# Nanobody mutations against a calponin-homology domain protein

The target was a calponin-homology (CH) domain-containing protein from Durocryptodira: PPKEKPKRPALDRRELTRPRLAPRAQSRKALVEKFGGAASGPAPNIKKTGGTNTIKNMLLEWCRAKTRGYEHVDIQNFSSSWSSGLAFCALIHKFFPDAFDYAALDPANRRENFALAFATAEQHADCAPLLEVEDMVRMSVPDSKCVYTYVQELYRSLVDKGLVKTKKK

The binder was a nanobody (VHH) with this starting sequence: EVQLVESGGGVVQPGGSLRLSCAASGFFSRIINLYWYRQAAGIERELIASIMRGRSPKYVDSVKGRFTISRDNSENTMYLQMNSLRAEDTGLYYCAAIAIKKSRAPFYWGQGTLVTVSS

The two are predicted to dock like this:
């Protein structure tokens, strides 16, 4: 498989590639539907109360699996683990390793890390830029609902690009 | 705003060489990553090379060993040296950048410079 793009080898295809449909946080409806018009229709049944927590945990485990081996990244939650911006960079670099040099990044350069990640995801994955760089920099610990919503959108965008296999289709 | 202007495109025979330039102006001190993309007829624009400030360039496999990025010492001009050109290298070549402006970091694009490889 082409090494510049992890598109085909069964690289992480089996890991957490099945988000439970209708992903959500509890305020999910407002956030997810605003940006995932295809991912969670207005009939979110959501009702997946236990399913929502399970889906969130599965997405978290997917993030951990995809970023295994990335220096400075140990994703344990959707908040403090993302403060340096490197968790976003690592996750995105996993799918677009030619877009930037991960080894050159420094966790102290938060503004640059967020900017690189969000711009790369928007350009290469068509992931909507739901988070603004300055908002992320202003808070030492990002808001977990915002991070979770962004990561859901990134996941959906990667699935739409064929870069993540989902078994629940 | 960051402004990017490519130049150096032209017609060259297979096996030949060409050097593209990308001059950046505006807020170039806020540029965090620079790129070369290309677009062949009927195909989506594809990334071919990138470089972060002060770091070694990265290339996609299809151009490794044939294309080389270099920079002016001022770092406001980037070059793409293209050697051993092939017909499939024909296309419109774009310079692009990520630069931070206030709360956002959009991609900035040049207008493109055409490279035609034909006998």

The site combined a target loop, from Pro97 to Asp101, with a helical stretch from Arg111 to His124 and a patch near Glu134. At the start, binder residues Asn33, Tyr35, Ser50 and Lys58, in the complementarity-determining regions CDR1 and CDR2, hydrogen-bonded to the loop's backbone. CDR3 lay along the helix, and framework Tyr37 hydrogen-bonded to target His124.

All structures here were modeled, and every effect on binding is a prediction rather than a measurement. Each candidate was compared with the parent sequence, meaning the best design up to that point. Residues are numbered sequentially along each chain, not by an antibody scheme.

## Met52Leu

Met52, in the binder's CDR2, rested against target Asp101 and Leu105. With leucine there, the candidate was predicted to bind far more weakly. It had no reliable bound pose, perhaps because this spot favored methionine's long, flexible, nonpolar chain.

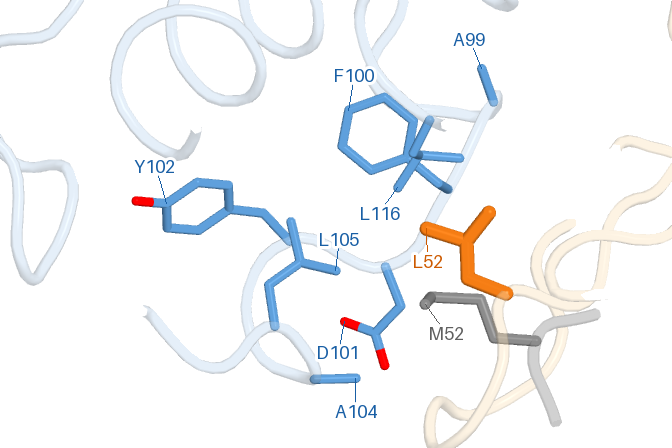
Met52Leu is overlaid on the parent pose near target Asp101 and Leu105, with the old side chain gray, the new one orange and target residues blue. The close-ups each come from a single predicted structure, whose polar contacts are dashed; the description keeps to bonds found in a majority of the models.

## Tyr35Arg/Phe107Tyr

This candidate put arginine in place of CDR1 Tyr35, which hydrogen-bonded to the backbone of target Ala99, and added a hydroxyl to CDR3 Phe107, which touched target Ala119 and Gln123. The pair was predicted to impair binding severely. No dependable complex emerged, and either mutation could have been responsible.

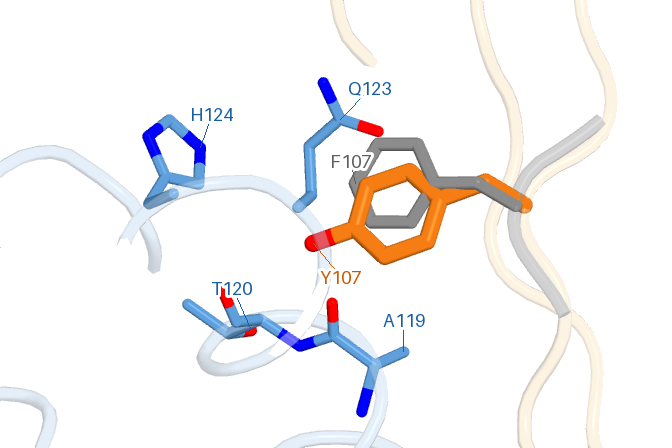
Phe107Tyr is overlaid on the parent pose beside target Ala119, Thr120, Gln123 and His124.

## Ile98Leu

Binder Ile98, a CDR3 residue seated on target Leu116 and Ala119, became its isomer leucine. By the model, this candidate was much less likely to bind. Its placement was uncertain, and the contacts did not explain such a large response to moving one methyl branch.

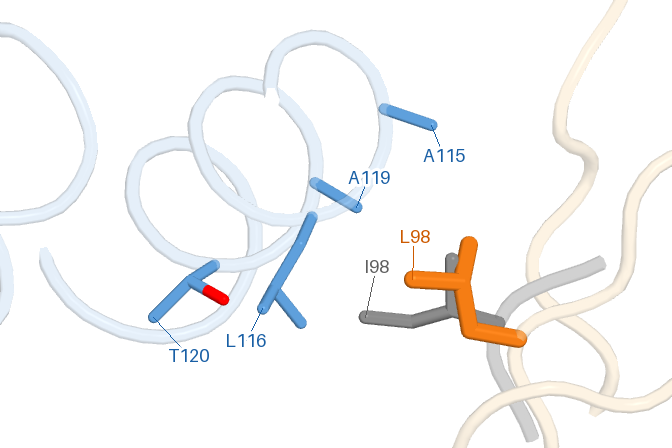
Ile98Leu is shown with target Ala115, Leu116, Ala119 and Thr120.

## Phe107Ile

Isoleucine replaced the ring of binder Phe107, which lay against target Ala119 and Gln123. Predicted binding became far weaker. The model could not settle on a complex, suggesting that hydrophobicity alone was not enough here and that side-chain shape mattered.

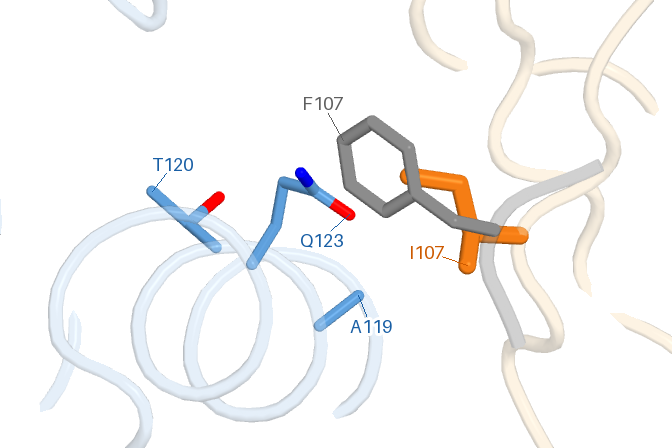
Phe107Ile is superimposed on the parent pose near target Ala119, Thr120 and Gln123.

## Tyr59Arg/Arg104Ser

CDR2 Tyr59, which only grazed target Asp98, became arginine, while CDR3 Arg104, which leaned on target Pro129, became serine. Together they made binding much less likely in the model. There was no trustworthy pose to inspect, and the two effects could not be separated.

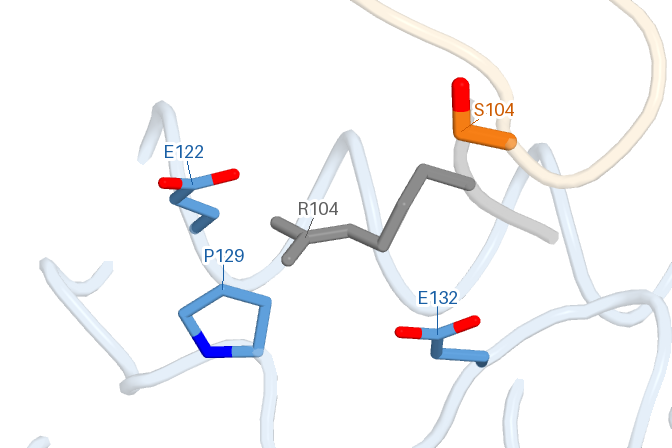
Arg104Ser is shown with target Glu122, Pro129 and Glu132.

## Lys58Phe

Lys58 in CDR2 hydrogen-bonded to the backbone of target Pro97 and ran alongside target Asp98, Phe100 and Asp101. Changing it to phenylalanine was predicted to impair binding greatly, and left the pose unresolved. An aromatic ring offers neither a hydrogen-bond donor nor a positive charge, both of which probably suited this acidic loop.

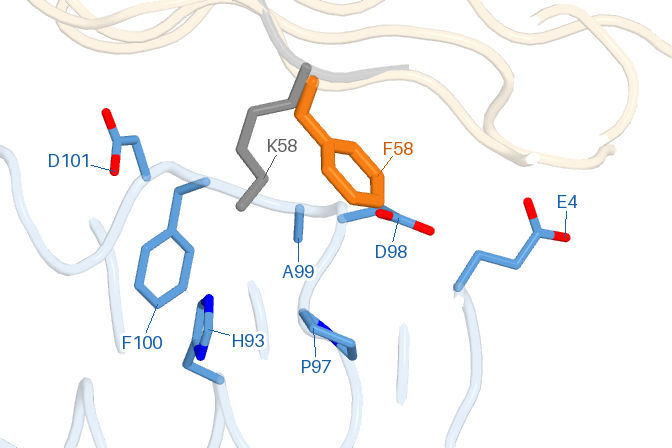
Lys58Phe is overlaid on the parent pose beside target Pro97, Asp98, Phe100 and Asp101.

## Phe107Trp

Binder Phe107, next to target Ala119 and Gln123, was enlarged to tryptophan. The candidate was predicted to bind more weakly. It also lacked a reliable pose, although the penalty was smaller than with isoleucine. A flat ring may have suited this surface, with phenylalanine the better size.

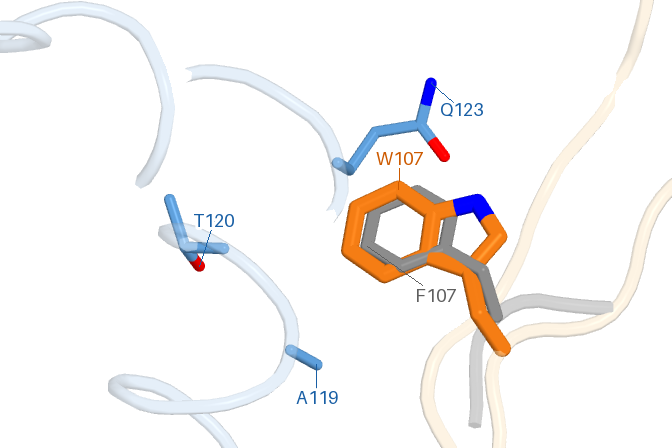
Phe107Trp is laid onto the parent pose near target Ala119, Thr120 and Gln123.

## Lys58Glu

This mutation reversed the charge of binder Lys58, which contacted the target loop from Pro97 to Asp101. The model rated binding less likely and gave no convincing complex. As with phenylalanine, losing the amine was a plausible cause, though the contacts did not explain why glutamate cost less beside two aspartates.

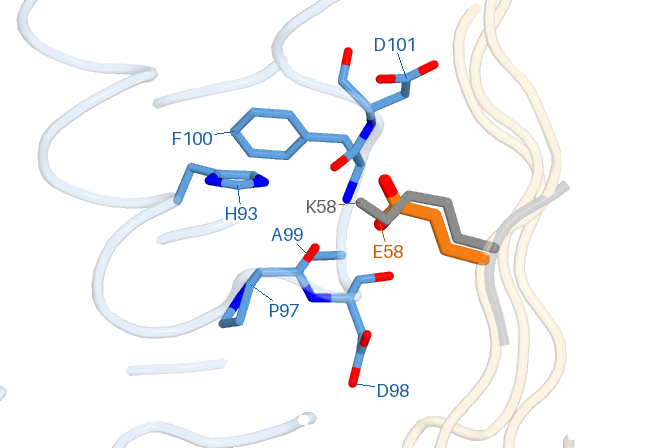
Lys58Glu is superimposed on the parent pose with target Pro97, Asp98, Phe100 and Asp101.

## Arg104His

Histidine took the place of CDR3 Arg104, which touched target Pro129. Binding was predicted to be much weaker, and the binder could not be placed with confidence. Arginine's reach, or its charge near target Glu122 and Glu132, may have mattered, which would also fit the candidate carrying serine here.

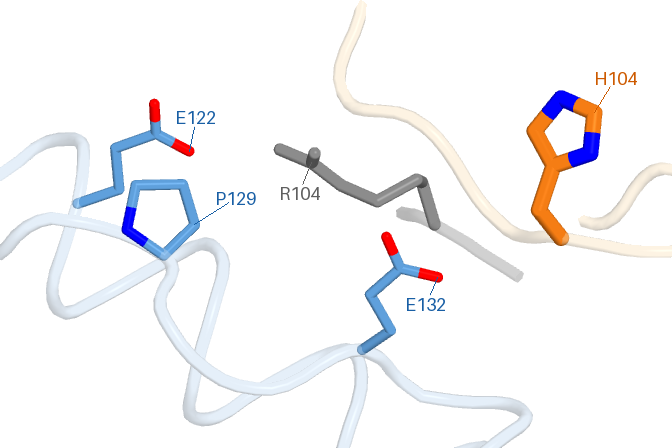
Arg104His is overlaid on the parent pose near target Glu122, Pro129 and Glu132.

## Leu34Glu

CDR1 Leu34, which had no consistent contact with the target, became glutamate. This candidate was predicted to bind more tightly and became the parent sequence. Glu34 made no consistent contact either, and binder Lys58 lost its packing against target Asp98. The contacts did not account for the gain, though an indirect effect on CDR1's shape was possible.

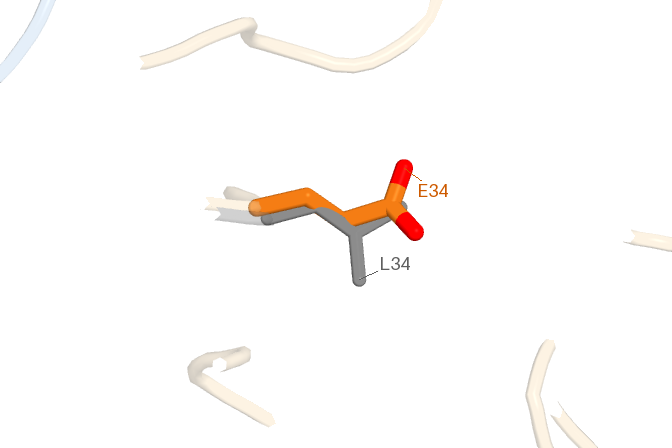
Leu34Glu is shown with no target residue close enough to draw.

## Arg55Gly/Ile98Leu

In the new parent sequence, CDR2 Arg55 touched target Ala104, and CDR3 Ile98 touched target Ala119. Replacing them with glycine and leucine was predicted to improve binding greatly, and both mutations were carried forward.

Binder Leu98 reached target Leu116 as well as Ala119, while Gly55 only brushed target Asp101 and Ala104. Elsewhere, binder Arg30 gained a salt bridge to target Glu112, and binder Met52 gained contact with target Phe100 and Leu116. Binder Ile32 left target Ala115, and binder Ser103 lost its backbone hydrogen bond to target Val133.

Fuller hydrophobic packing around target Leu116 may have outweighed those losses. Ile98Leu alone had fared very badly in the starting sequence, so its effect apparently depended on Glu34, Gly55 or both. Neither new mutation could be credited separately.

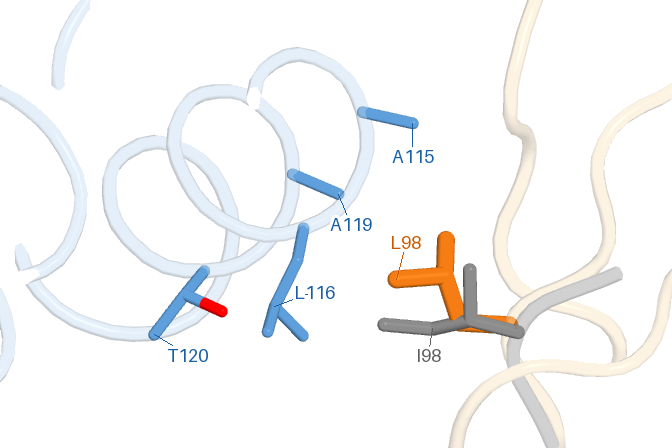
Ile98Leu appears beside target Ala115, Leu116, Ala119 and Thr120.

## Ser103Thr

CDR3 Ser103, which lay against target Glu134, gained a methyl group by becoming threonine. Tighter binding was predicted, and the mutation joined the parent sequence. Thr103 still touched target Glu134, but the pose shifted, separating binder Ile32 from target Leu116 and binder Ile100 from target Ala115. No new contact explained the improvement, although threonine's branching may have steadied the loop.

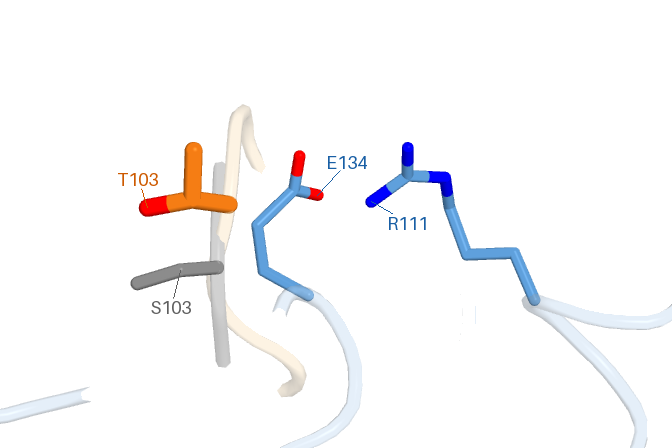
Ser103Thr is shown with target Arg111 and Glu134.

## Ser50Phe

CDR2 Ser50 hydrogen-bonded to the backbone of target Asp98 and Ala99. With phenylalanine in its place, the candidate was far less likely to bind, by the model. No dependable pose remained, probably because the mutation removed the bonding hydroxyl and forced a bulky ring against the target loop.

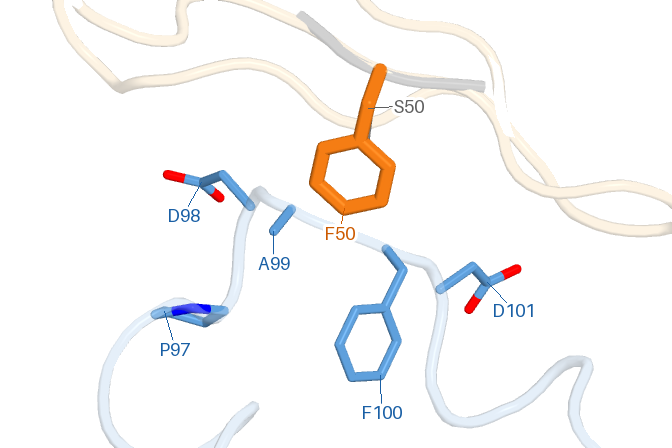
Ser50Phe is overlaid on the parent pose beside target Pro97 through Asp101.

## Leu98Tyr

Binder Leu98, nestled against target Leu116 and Ala119, became tyrosine. The mutation was predicted to impair binding sharply, and the model found no secure placement. A large ring with a polar tip was probably a poor fit for a nonpolar space that had held isoleucine or leucine, depending on the surrounding sequence.

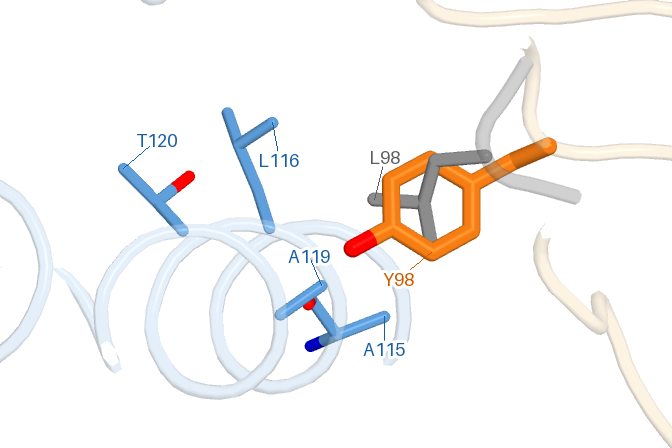
Leu98Tyr is laid onto the parent pose near target Ala115, Leu116, Ala119 and Thr120.

## Asn33Ala/Ile100Leu

Alanine replaced CDR1 Asn33, which hydrogen-bonded to the backbone of target Ala99 and touched target Leu116. Leucine replaced CDR3 Ile100, which rested on target Arg111. The candidate was predicted to bind more weakly.

Binder Ala33 made no consistent contact, whereas Leu100 stayed on target Arg111. In the shifted pose, binder Met52 met target Asp101 and binder Trp109 met target Gln123, but the parent's salt bridge between binder Lys58 and target Asp101 disappeared. The lost polar contacts were a plausible cause, though neither mutation was tested alone.

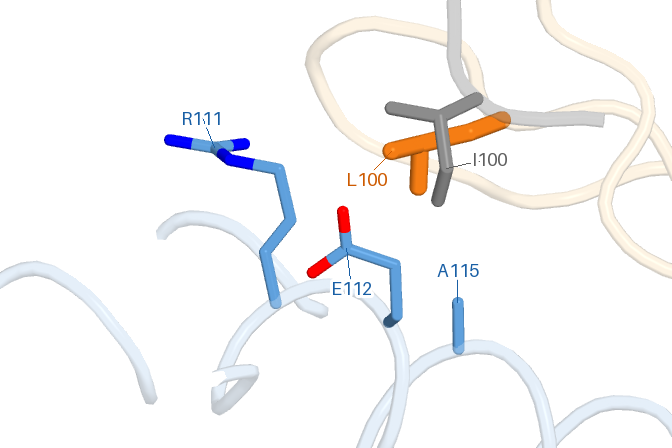
Ile100Leu is shown with target Arg111, Glu112 and Ala115.

## Gly55Asn

Binder Gly55, in glancing contact with target Asp101 and Ala104, became asparagine. Predicted binding weakened. Asn55 found no steady partner, and the pose moved. Binder Ser56 now packed against target Asp101 and hydrogen-bonded to it through its side chain instead of its backbone, while the backbone of binder Thr103 bonded to target Arg111.

However, binder Met52 lost target Leu116, and binder Lys58 lost its salt bridge to target Asp101. Glycine's backbone freedom may have helped CDR2 position those two neighbors.

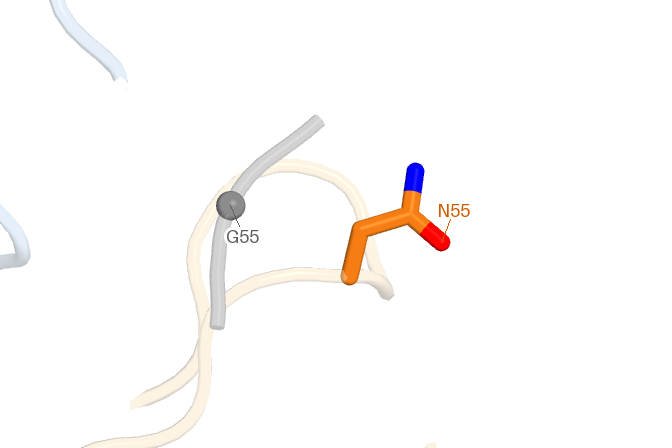
Gly55Asn is shown with the parent binder laid onto the new pose and no target residue close enough to draw.

## Met52Asp

Binder Met52, by now packed among target Phe100, Leu105 and Leu116, was changed to aspartate. The model made this candidate far less likely to bind. The binder adopted a different pose, in which Asp52 only skimmed target Lys145. A short, charged side chain was probably ill suited to the hydrophobic patch that methionine had filled.

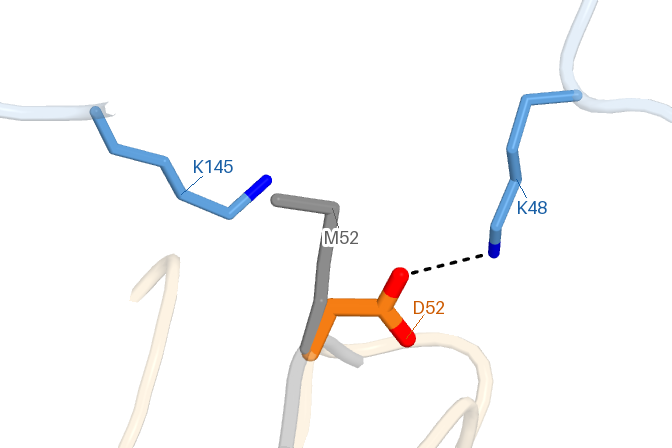
Met52Asp is shown near target Lys48 and Lys145, with the parent binder laid onto the new pose.

## Leu34Glu/Arg55Gly/Ile98Leu/Ser103Thr

The best design overall carried these four mutations. It was predicted to bind far more tightly than the starting sequence, and its interface was modeled with confidence.

Its sequence was: EVQLVESGGGVVQPGGSLRLSCAASGFFSRIINEYWYRQAAGIERELIASIMRGGSPKYVDSVKGRFTISRDNSENTMYLQMNSLRAEDTGLYYCAALAIKKTRAPFYWGQGTLVTVSS

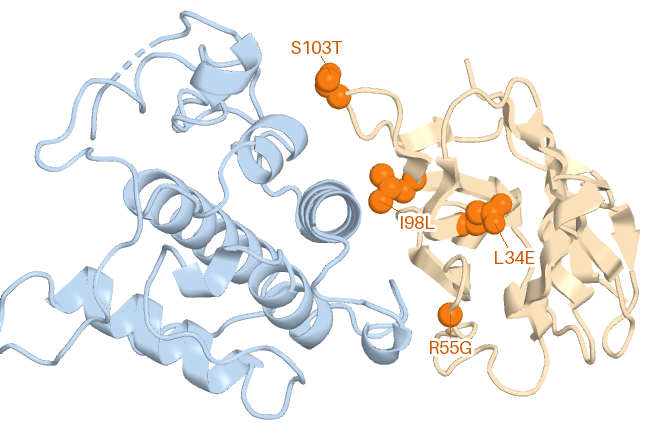
The whole final complex is shown with the target pale blue, the binder pale orange and the side chains that differ from the start as orange spheres.

## What the predictions favored

At the target's acidic loop, the predictions favored compact hydrogen-bonding side chains and a positive charge. Binder Asn33 and Ser50 bonded to the target backbone at Asp98 and Ala99, while binder Lys58 paired with target Asp101. Along the helix, binder Arg30 formed a salt bridge with target Glu112, and binder Tyr37 hydrogen-bonded to target His124.

Around target Leu116, they favored closely fitted nonpolar side chains: flexible methionine at binder position 52 and, in the company of Glu34 and Gly55, leucine at 98. Elsewhere in CDR3, the preferred residues were phenylalanine at 107, against target Gln123, threonine at 103, against target Glu134, and arginine at 104.

The predictions argued against bulky rings at binder positions 50 and 98, leucine or aspartate at 52, asparagine at 55, and giving up lysine at 58. Even conservative swaps could carry a large predicted cost, so each mutation is best judged in the sequence that will carry it.